# Side-Chain Replacements in a Nanobody Against a DUF4251 Protein

The target was a DUF4251 domain-containing protein from Bacteroidota.

Target sequence: MKKQTLFLLFLLLTMPGLLRAQSRMTFNNLPLTGTVEEMAGKLMAQGFTHLKTDKNMIYLKGRHLGRDCEVVLLATPLTQTIWKVHVALPKDLTWLSLKTNFSLLQKQLESQYGFAETYQTFQPPCSDGDGKELQALTGGKCTWMAVWKMAQGTLLMEIQARGLISLSYEDGANLTLKHEEEKLLLRNRP

Starting nanobody (VHH), numbered sequentially like the target: QVQLQESGGGLVQAGGSLTLSCAVSGLTVSNYIMGWFRQAPGKEREFVAAIRVVPSITYYTDSVKGRFTISRDNAKNTVFLQMNSLKPEDTAVYYCAALVNDPLSDYSIPEDYNYWGQGTQVTVSS

A model of the two together, with the target as the first chain:
Amino acid sequence: MKKQTLFLLFLLLTMPGLLRAQSRMTFNNLPLTGTVEEMAGKLMAQGFTHLKTDKNMIYLKGRHLGRDCEVVLLATPLTQTIWKVHVALPKDLTWLSLKTNFSLLQKQLESQYGFAETYQTFQPPCSDGDGKELQALTGGKCTWMAVWKMAQGTLLMEIQARGLISLSYEDGANLTLKHEEEKLLLRNRP
Amino acid sequence: QVQLQESGGGLVQAGGSLTLSCAVSGLTVSNYIMGWFRQAPGKEREFVAAIRVVPSITYYTDSVKGRFTISRDNAKNTVFLQMNSLKPEDTAVYYCAALVNDPLSDYSIPEDYNYWGQGTQVTVSS
């Protein structure tokens, strides 16, 4: 075999980890890797401020997609590994503002992540355009979501009953880790 | 009054199949995360499967992936668990549960669920 051919074959055999590397979910260009405390430190270096820490969650305040937000960093129960970032945008007072902001954010996110699956329905007799949309939303009669199911995990954007848009960035690899840690925790209970 | 009622449990031989049903009243399943949990004798209640009904996102514990399928029928307000390739280790009481759609709630943690059924026994014989 030629020396160059042997070298290329050796490189392919010695890089299996790169060929198996799983894409990772990112938030503000930071991968959801390491501990929730490490992730909080990286976000604070971007200008986020700490609000509180509660069990497996760290609450921060900062900016995302050009908007003020509160975020919650969610940790796995044993290793405290970051697996999810939840983003709450500021509350809106009108249905029109919610719809408009949702549409703008969906276009922005689609430019980055590709086409979302979209769900935009009211439970009858409620409907969009009836003038009672906020009442239907707070009453649990409205679904307004965009979902990106991707190799690295799931991104979910929704209008919540409390009258705000939220985003959830979920890392697929660390969701698996979360489930494994929960199984280990159950085995080790007295 | 919210009620969740499981049915479809019973005795089945290893390798067999069962379909569990959860009929729901007092809430609309499309507005909740719906979950299945199981409890074997002497063990704590463990997560099996969950569905966010709209959008339809499903979650499974690793030991049931590829064998169990969670689904729903919105017209009947009913959630299902199709269990295939059953093993003796699947023997347990199976519970249906509903979790309020709170983005900080954990679908895999039984203590986060707001409403529970009474359970249905599944027994898998060798």

All structures and binding effects described here were computed, and however plausible, they remain unmeasured predictions.

## 1. Pro103→Phe

Pro103→Phe, in the binder's CDR3, was predicted to impair binding. The proline had rested against target His86 and Gln160, with its backbone hydrogen-bonded to Lys84. Phenylalanine gave no reliable binding geometry, perhaps because the loop needed proline's rigidity.

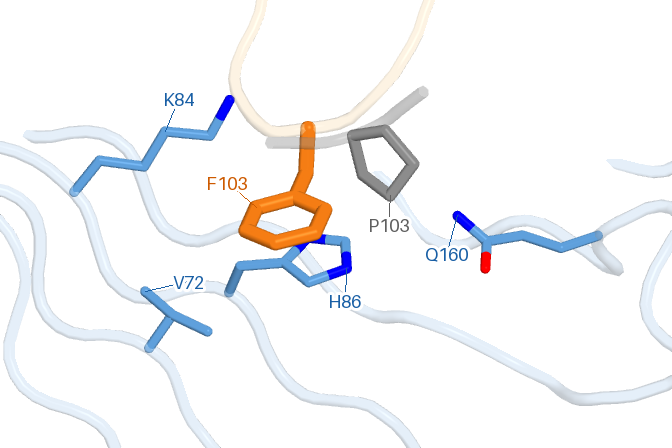
Pro103→Phe is shown with target Val72, Lys84, His86 and Gln160, the old side chain in gray, the new in orange and target residues in blue. The close-ups each come from a single predicted structure, whose polar contacts are dashed; the text counts only contacts that most of the models share.

## 2. Ile109→Arg

Predicted affinity fell with Ile109→Arg in CDR3. Isoleucine had lain against target Glu182. Although arginine can pair with glutamate, the complex could not be modelled with confidence, leaving the cause unclear.

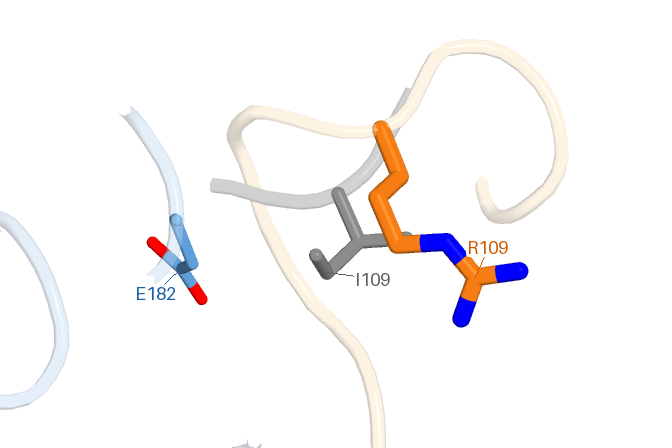
Ile109→Arg is shown with target Glu182.

## 3. Leu104→Val

The modelled interface deteriorated with Leu104→Val. This CDR3 leucine had contacted Val72 and His86 on the target's strands. The candidate's placement was uncertain, and the shorter valine may have been unable to fill that space.

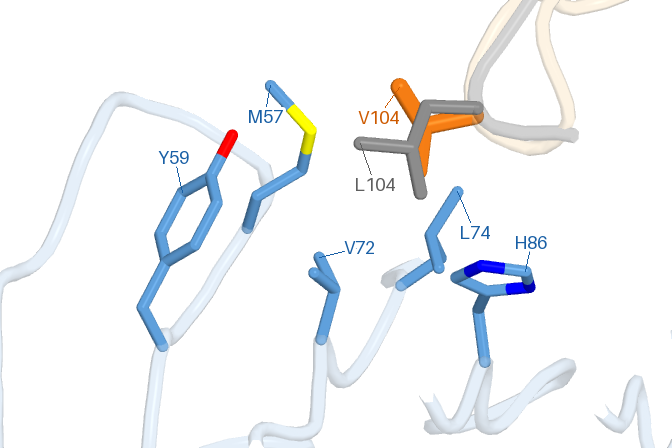
Leu104→Val is shown with target Met57, Tyr59, Val72, Leu74 and His86.

## 4. Pro103→Tyr

Pro103→Tyr was predicted to impair binding. Like phenylalanine, tyrosine yielded no dependable model of the complex. Its hydroxyl apparently did not compensate for removing the compact proline beside target His86 and Gln160.

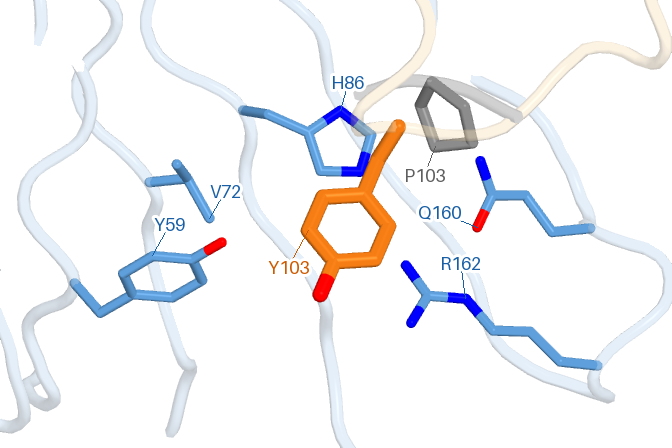
Pro103→Tyr is shown with target Tyr59, Val72, His86, Gln160 and Arg162.

## 5. Ser108→Leu

With Ser108→Leu in CDR3, predicted affinity fell. Serine had hydrogen-bonded to Lys178 and Glu182 on a target helix. Leucine's larger hydrocarbon side chain could make neither bond, which may explain why no convincing arrangement emerged.

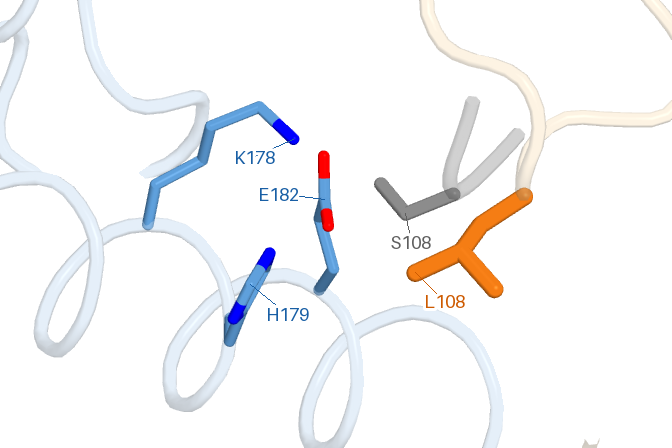
Ser108→Leu is shown with target Lys178, His179 and Glu182.

## 6. Pro55→Ala

Pro55→Ala, in CDR2, was predicted to improve binding greatly. Proline had pressed against target Tyr119, Met145 and Val147, whereas alanine kept no consistent contact. Elsewhere, binder Ser56 and Tyr59 gained hydrogen bonds to target Tyr119 and Glu170, respectively, and binder Glu111 formed a salt bridge with Arg189. A smaller, less constrained residue probably let the nanobody settle differently. This candidate became the baseline.

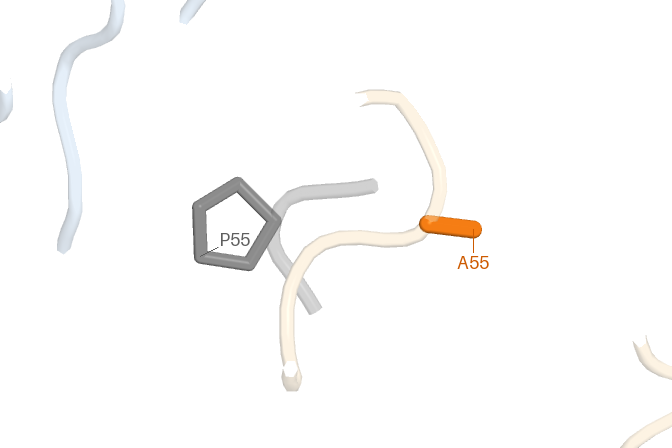
Pro55→Ala is shown with the old binder laid onto the new pose and no target residue near enough to draw.

## 7. Asp106→Leu

The modelled interface improved greatly with Asp106→Leu in CDR3. Aspartate had formed a salt bridge with target Lys178 but also lay near the negatively charged Glu182. Leucine only grazed Lys178, so relief of repulsion, or the lower cost of shedding water, may have outweighed the lost bridge.

Binder Arg52 gained a salt bridge with target Glu158, while Ala55 now touched Tyr119 and bonded to Lys149 through its backbone. Binder Ser56 lost its hydrogen bonds to Glu117 and Tyr119, and binder Glu44 its packing against Arg189. The replacement joined Ala55 in the baseline.

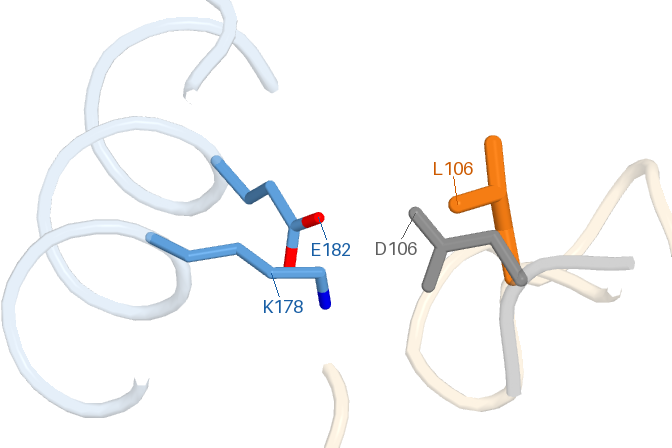
Asp106→Leu is shown with target Lys178 and Glu182.

## 8. Ala55→Leu

Predicted affinity fell sharply with Ala55→Leu. Leucine kept alanine's contacts with target Tyr119, Val147 and Lys149 and added Met145 and Leu156. However, binder Phe47, Val54 and Tyr59 lost interactions with His179, Met145 and Glu170, respectively, although Glu44 regained its packing against Arg189. Extra bulk at 55 seemed to displace useful contacts elsewhere, so alanine stayed.

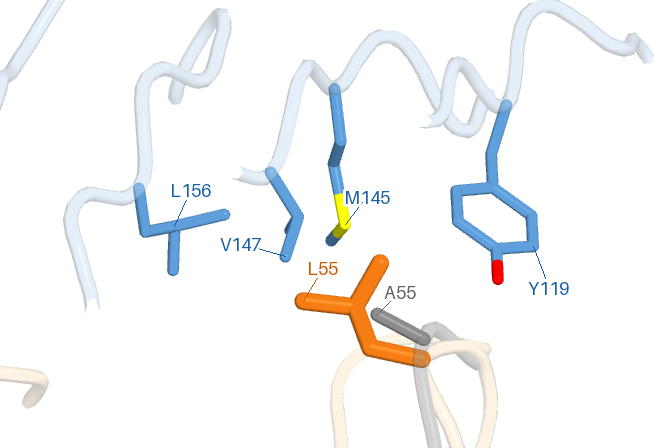
Ala55→Leu is shown with target Tyr119, Met145, Val147 and Leu156.

## 9. Ser108→Glu

Ser108→Glu was predicted to impair binding severely. No trustworthy complex was obtained. Glutamate might have paired with target Lys178, but it was longer than serine and would have brought negative charge close to serine's other partner, Glu182.

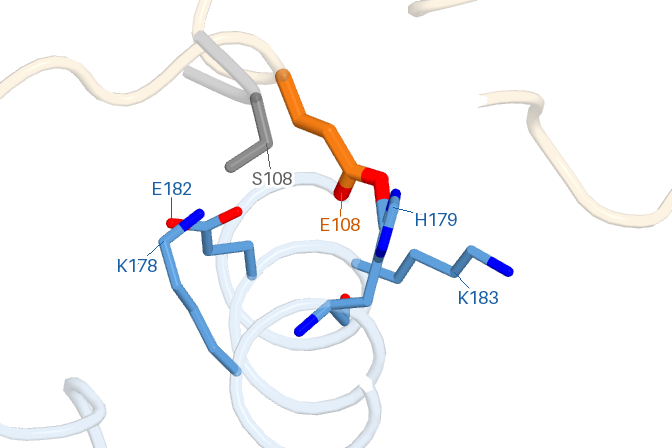
Ser108→Glu is shown with target Lys178, His179, Glu182 and Lys183.

## 10. Pro103→Val

The modelled interface deteriorated with Pro103→Val. Valine still touched target His86 and reached Arg162, but the backbone hydrogen bond to Lys84 disappeared. Since even a similarly sized residue fell short, proline's restraint of the backbone probably mattered more than size alone.

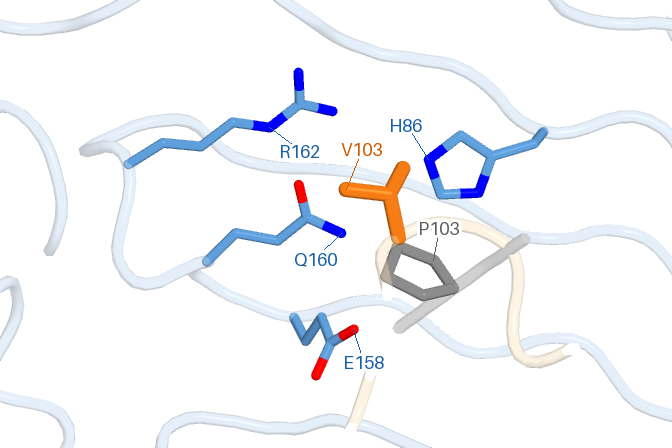
Pro103→Val is shown with target His86, Glu158, Gln160 and Arg162.

## 11. Leu104→His

Leu104→His caused a large fall in predicted affinity. Histidine retained contact with target Val72 and His86 but exchanged Leu74 for Met57. Taken with the valine result, this suggested that the largely nonpolar patch favored both leucine's reach and its hydrophobicity.

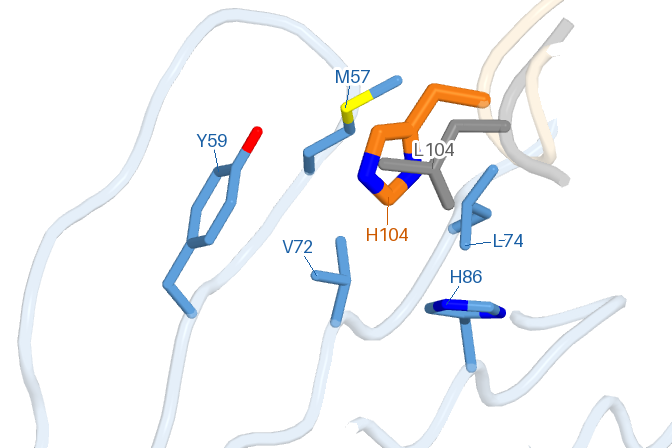
Leu104→His is shown with target Met57, Tyr59, Val72, Leu74 and His86.

## 12. Ser105→Gly

Predicted affinity rose with Ser105→Gly in CDR3. Serine had made no lasting contact, and glycine merely brushed target Lys84. In the binder's CDR1, however, Thr28 gained a backbone hydrogen bond to target Lys141, Val29 settled against Gly140, and Ser30 bonded to Gly140 backbone to backbone.

Binder Pro103 gave up its Lys84 and His86 contacts, and Ile109 left Glu182. Glycine's flexibility may have permitted this overall shift. The replacement was carried into the baseline.

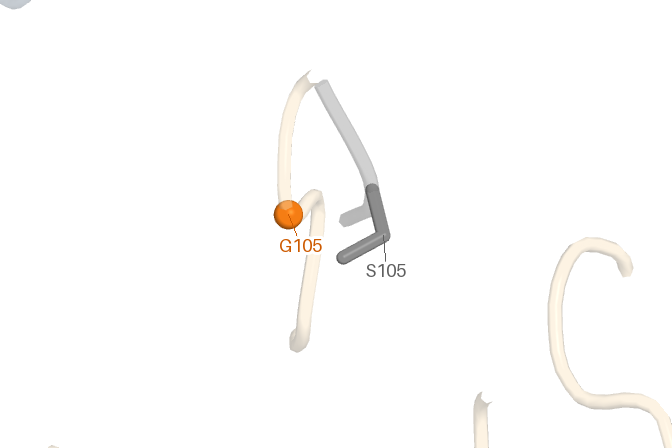
Ser105→Gly is shown with no target residue near enough to draw.

## 13. Ser56→Tyr

Ser56→Tyr, in CDR2, left predicted affinity essentially unchanged. Both residues hydrogen-bonded to target Lys149 through the backbone, and the ring found no additional partner. The baseline kept serine.

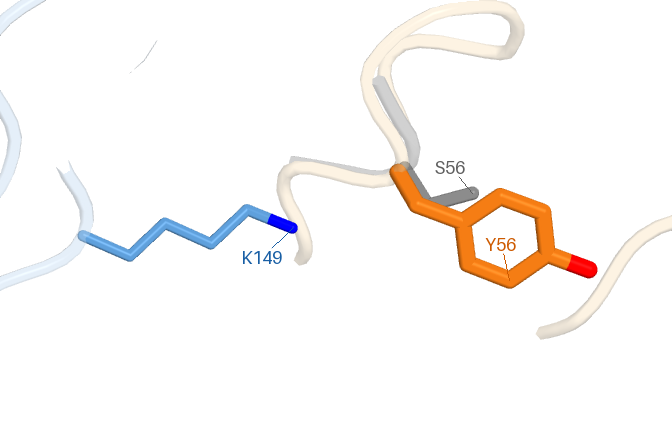
Ser56→Tyr is shown with target Lys149.

## 14. Val29→Tyr

The modelled interface was about as good with Val29→Tyr in CDR1. Tyrosine lay against target Gly140 as valine had, though binder Thr28 lost its backbone bond to Lys141. The larger side chain offered no evident advantage and was not adopted.

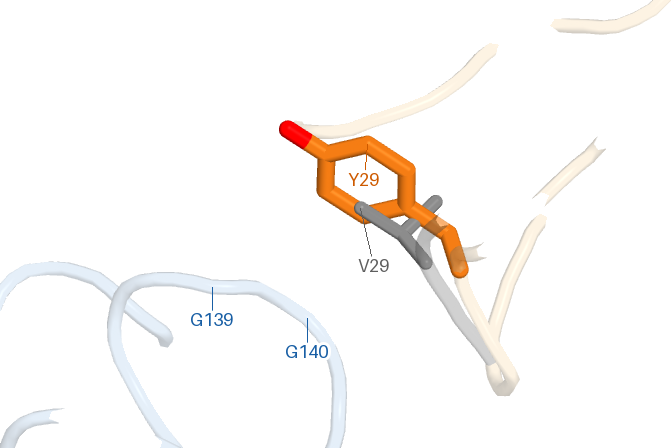
Val29→Tyr is shown with target Gly139 and Gly140.

## 15. Thr28→Gly

Thr28→Gly made little difference to predicted binding. The backbone hydrogen bond to target Lys141 survived removal of the side chain, suggesting that threonine itself contributed little. The baseline was unchanged.

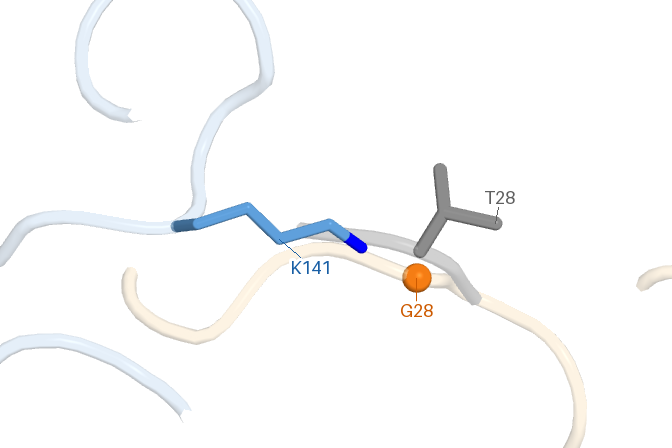
Thr28→Gly is shown with target Lys141.

## 16. Ser108→His

With Ser108→His, the modelled interface deteriorated markedly. Histidine rested against target Trp83, Lys178 and Glu182 and kept the hydrogen bond to Glu182, but lost the one to Lys178. Binder residues 28–30 also lost their recently gained contacts, while Thr28 bonded instead to target Gln123, and Asn31 to Gly140 and Thr143. The bulkier ring may have shifted the whole nanobody.

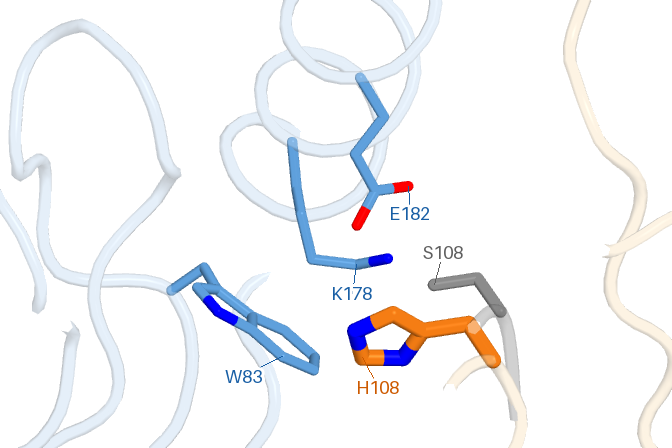
Ser108→His is shown with target Trp83, Lys178 and Glu182.

## 17. Tyr59→Ile

Tyr59→Ile, in the binder's CDR2, was predicted to impair binding substantially. Tyrosine had hydrogen-bonded to target Glu170 and lain against both it and Leu175. Isoleucine, shorter and without a hydroxyl, touched only His179. CDR1 again traded its contacts at residues 28–30 for others, including target Gln123 and Thr143, suggesting that tyrosine helped position the binder.

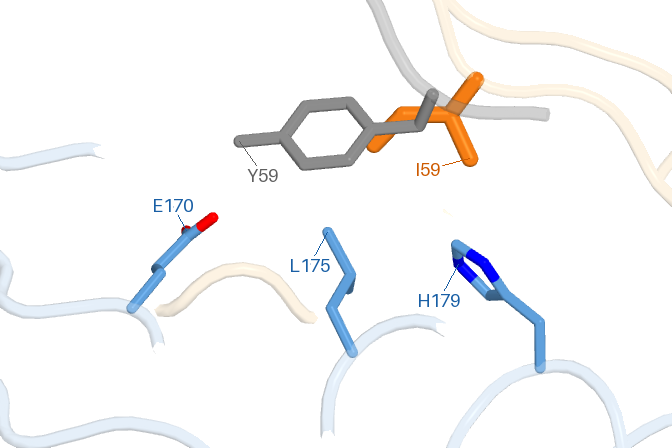
Tyr59→Ile is shown with target Glu170, Leu175 and His179.

## 18. Ser108→Tyr

Predicted affinity dropped steeply with Ser108→Tyr. The candidate had no well-defined position on the target. Tyrosine offered a hydroxyl, but probably held it too far out to reproduce serine's bonds to target Lys178 and Glu182.

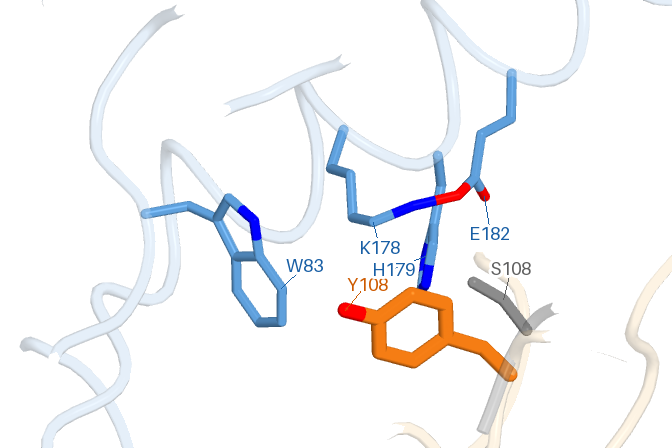
Ser108→Tyr is shown with target Trp83, Lys178, His179 and Glu182.

## The resulting design

The best design was Pro55→Ala/Ser105→Gly/Asp106→Leu. Its interface was modelled with confidence, and its predicted binding was far better than that of the starting nanobody.

Final sequence: QVQLQESGGGLVQAGGSLTLSCAVSGLTVSNYIMGWFRQAPGKEREFVAAIRVVASITYYTDSVKGRFTISRDNAKNTVFLQMNSLKPEDTAVYYCAALVNDPLGLYSIPEDYNYWGQGTQVTVSS

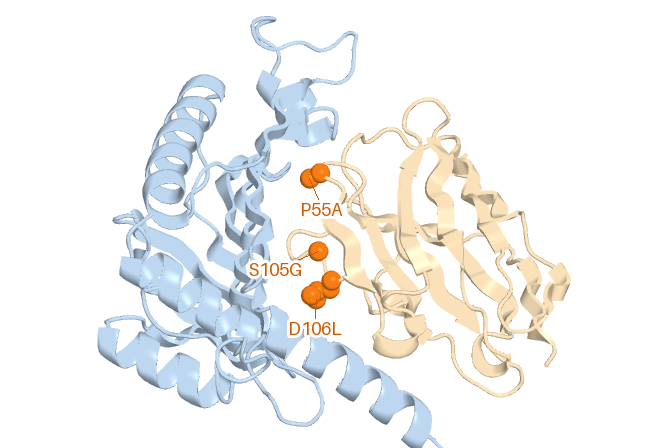
The final complex is shown with the target in pale blue, the binder in pale orange and the side chains that differ from the start as orange spheres.

## What the predictions favored

Along the target's helix, the predictions favored a small hydrogen-bonding serine at binder position 108, serving both Lys178 and Glu182. Binder Tyr59 supplied a ring and hydroxyl for target Leu175 and Glu170. Binder Phe47 and Tyr107 against His179, and the salt bridges from binder Arg52 to Glu158 and Glu44 to Arg189, also featured in the final interface but were not tested by replacement.

On the target's strands, the preference was for hydrophobic residues of the appropriate size: binder Leu104 against Met57 and His86, Leu106 against Leu74 and Trp83, and the small Ala55 beside Tyr119. CDR3 fared best with rigid proline at 103 and flexible glycine at 105. Binder positions 28, 29 and 56, which contacted the target through or against backbone, tolerated the replacements tried without gaining from them.

The predictions argued against larger residues at binder positions 55 and 108, aspartate at 106, arginine at 109, and loss of Pro103, Leu104 or Tyr59. Added local contacts were of little value when they disturbed the fit elsewhere.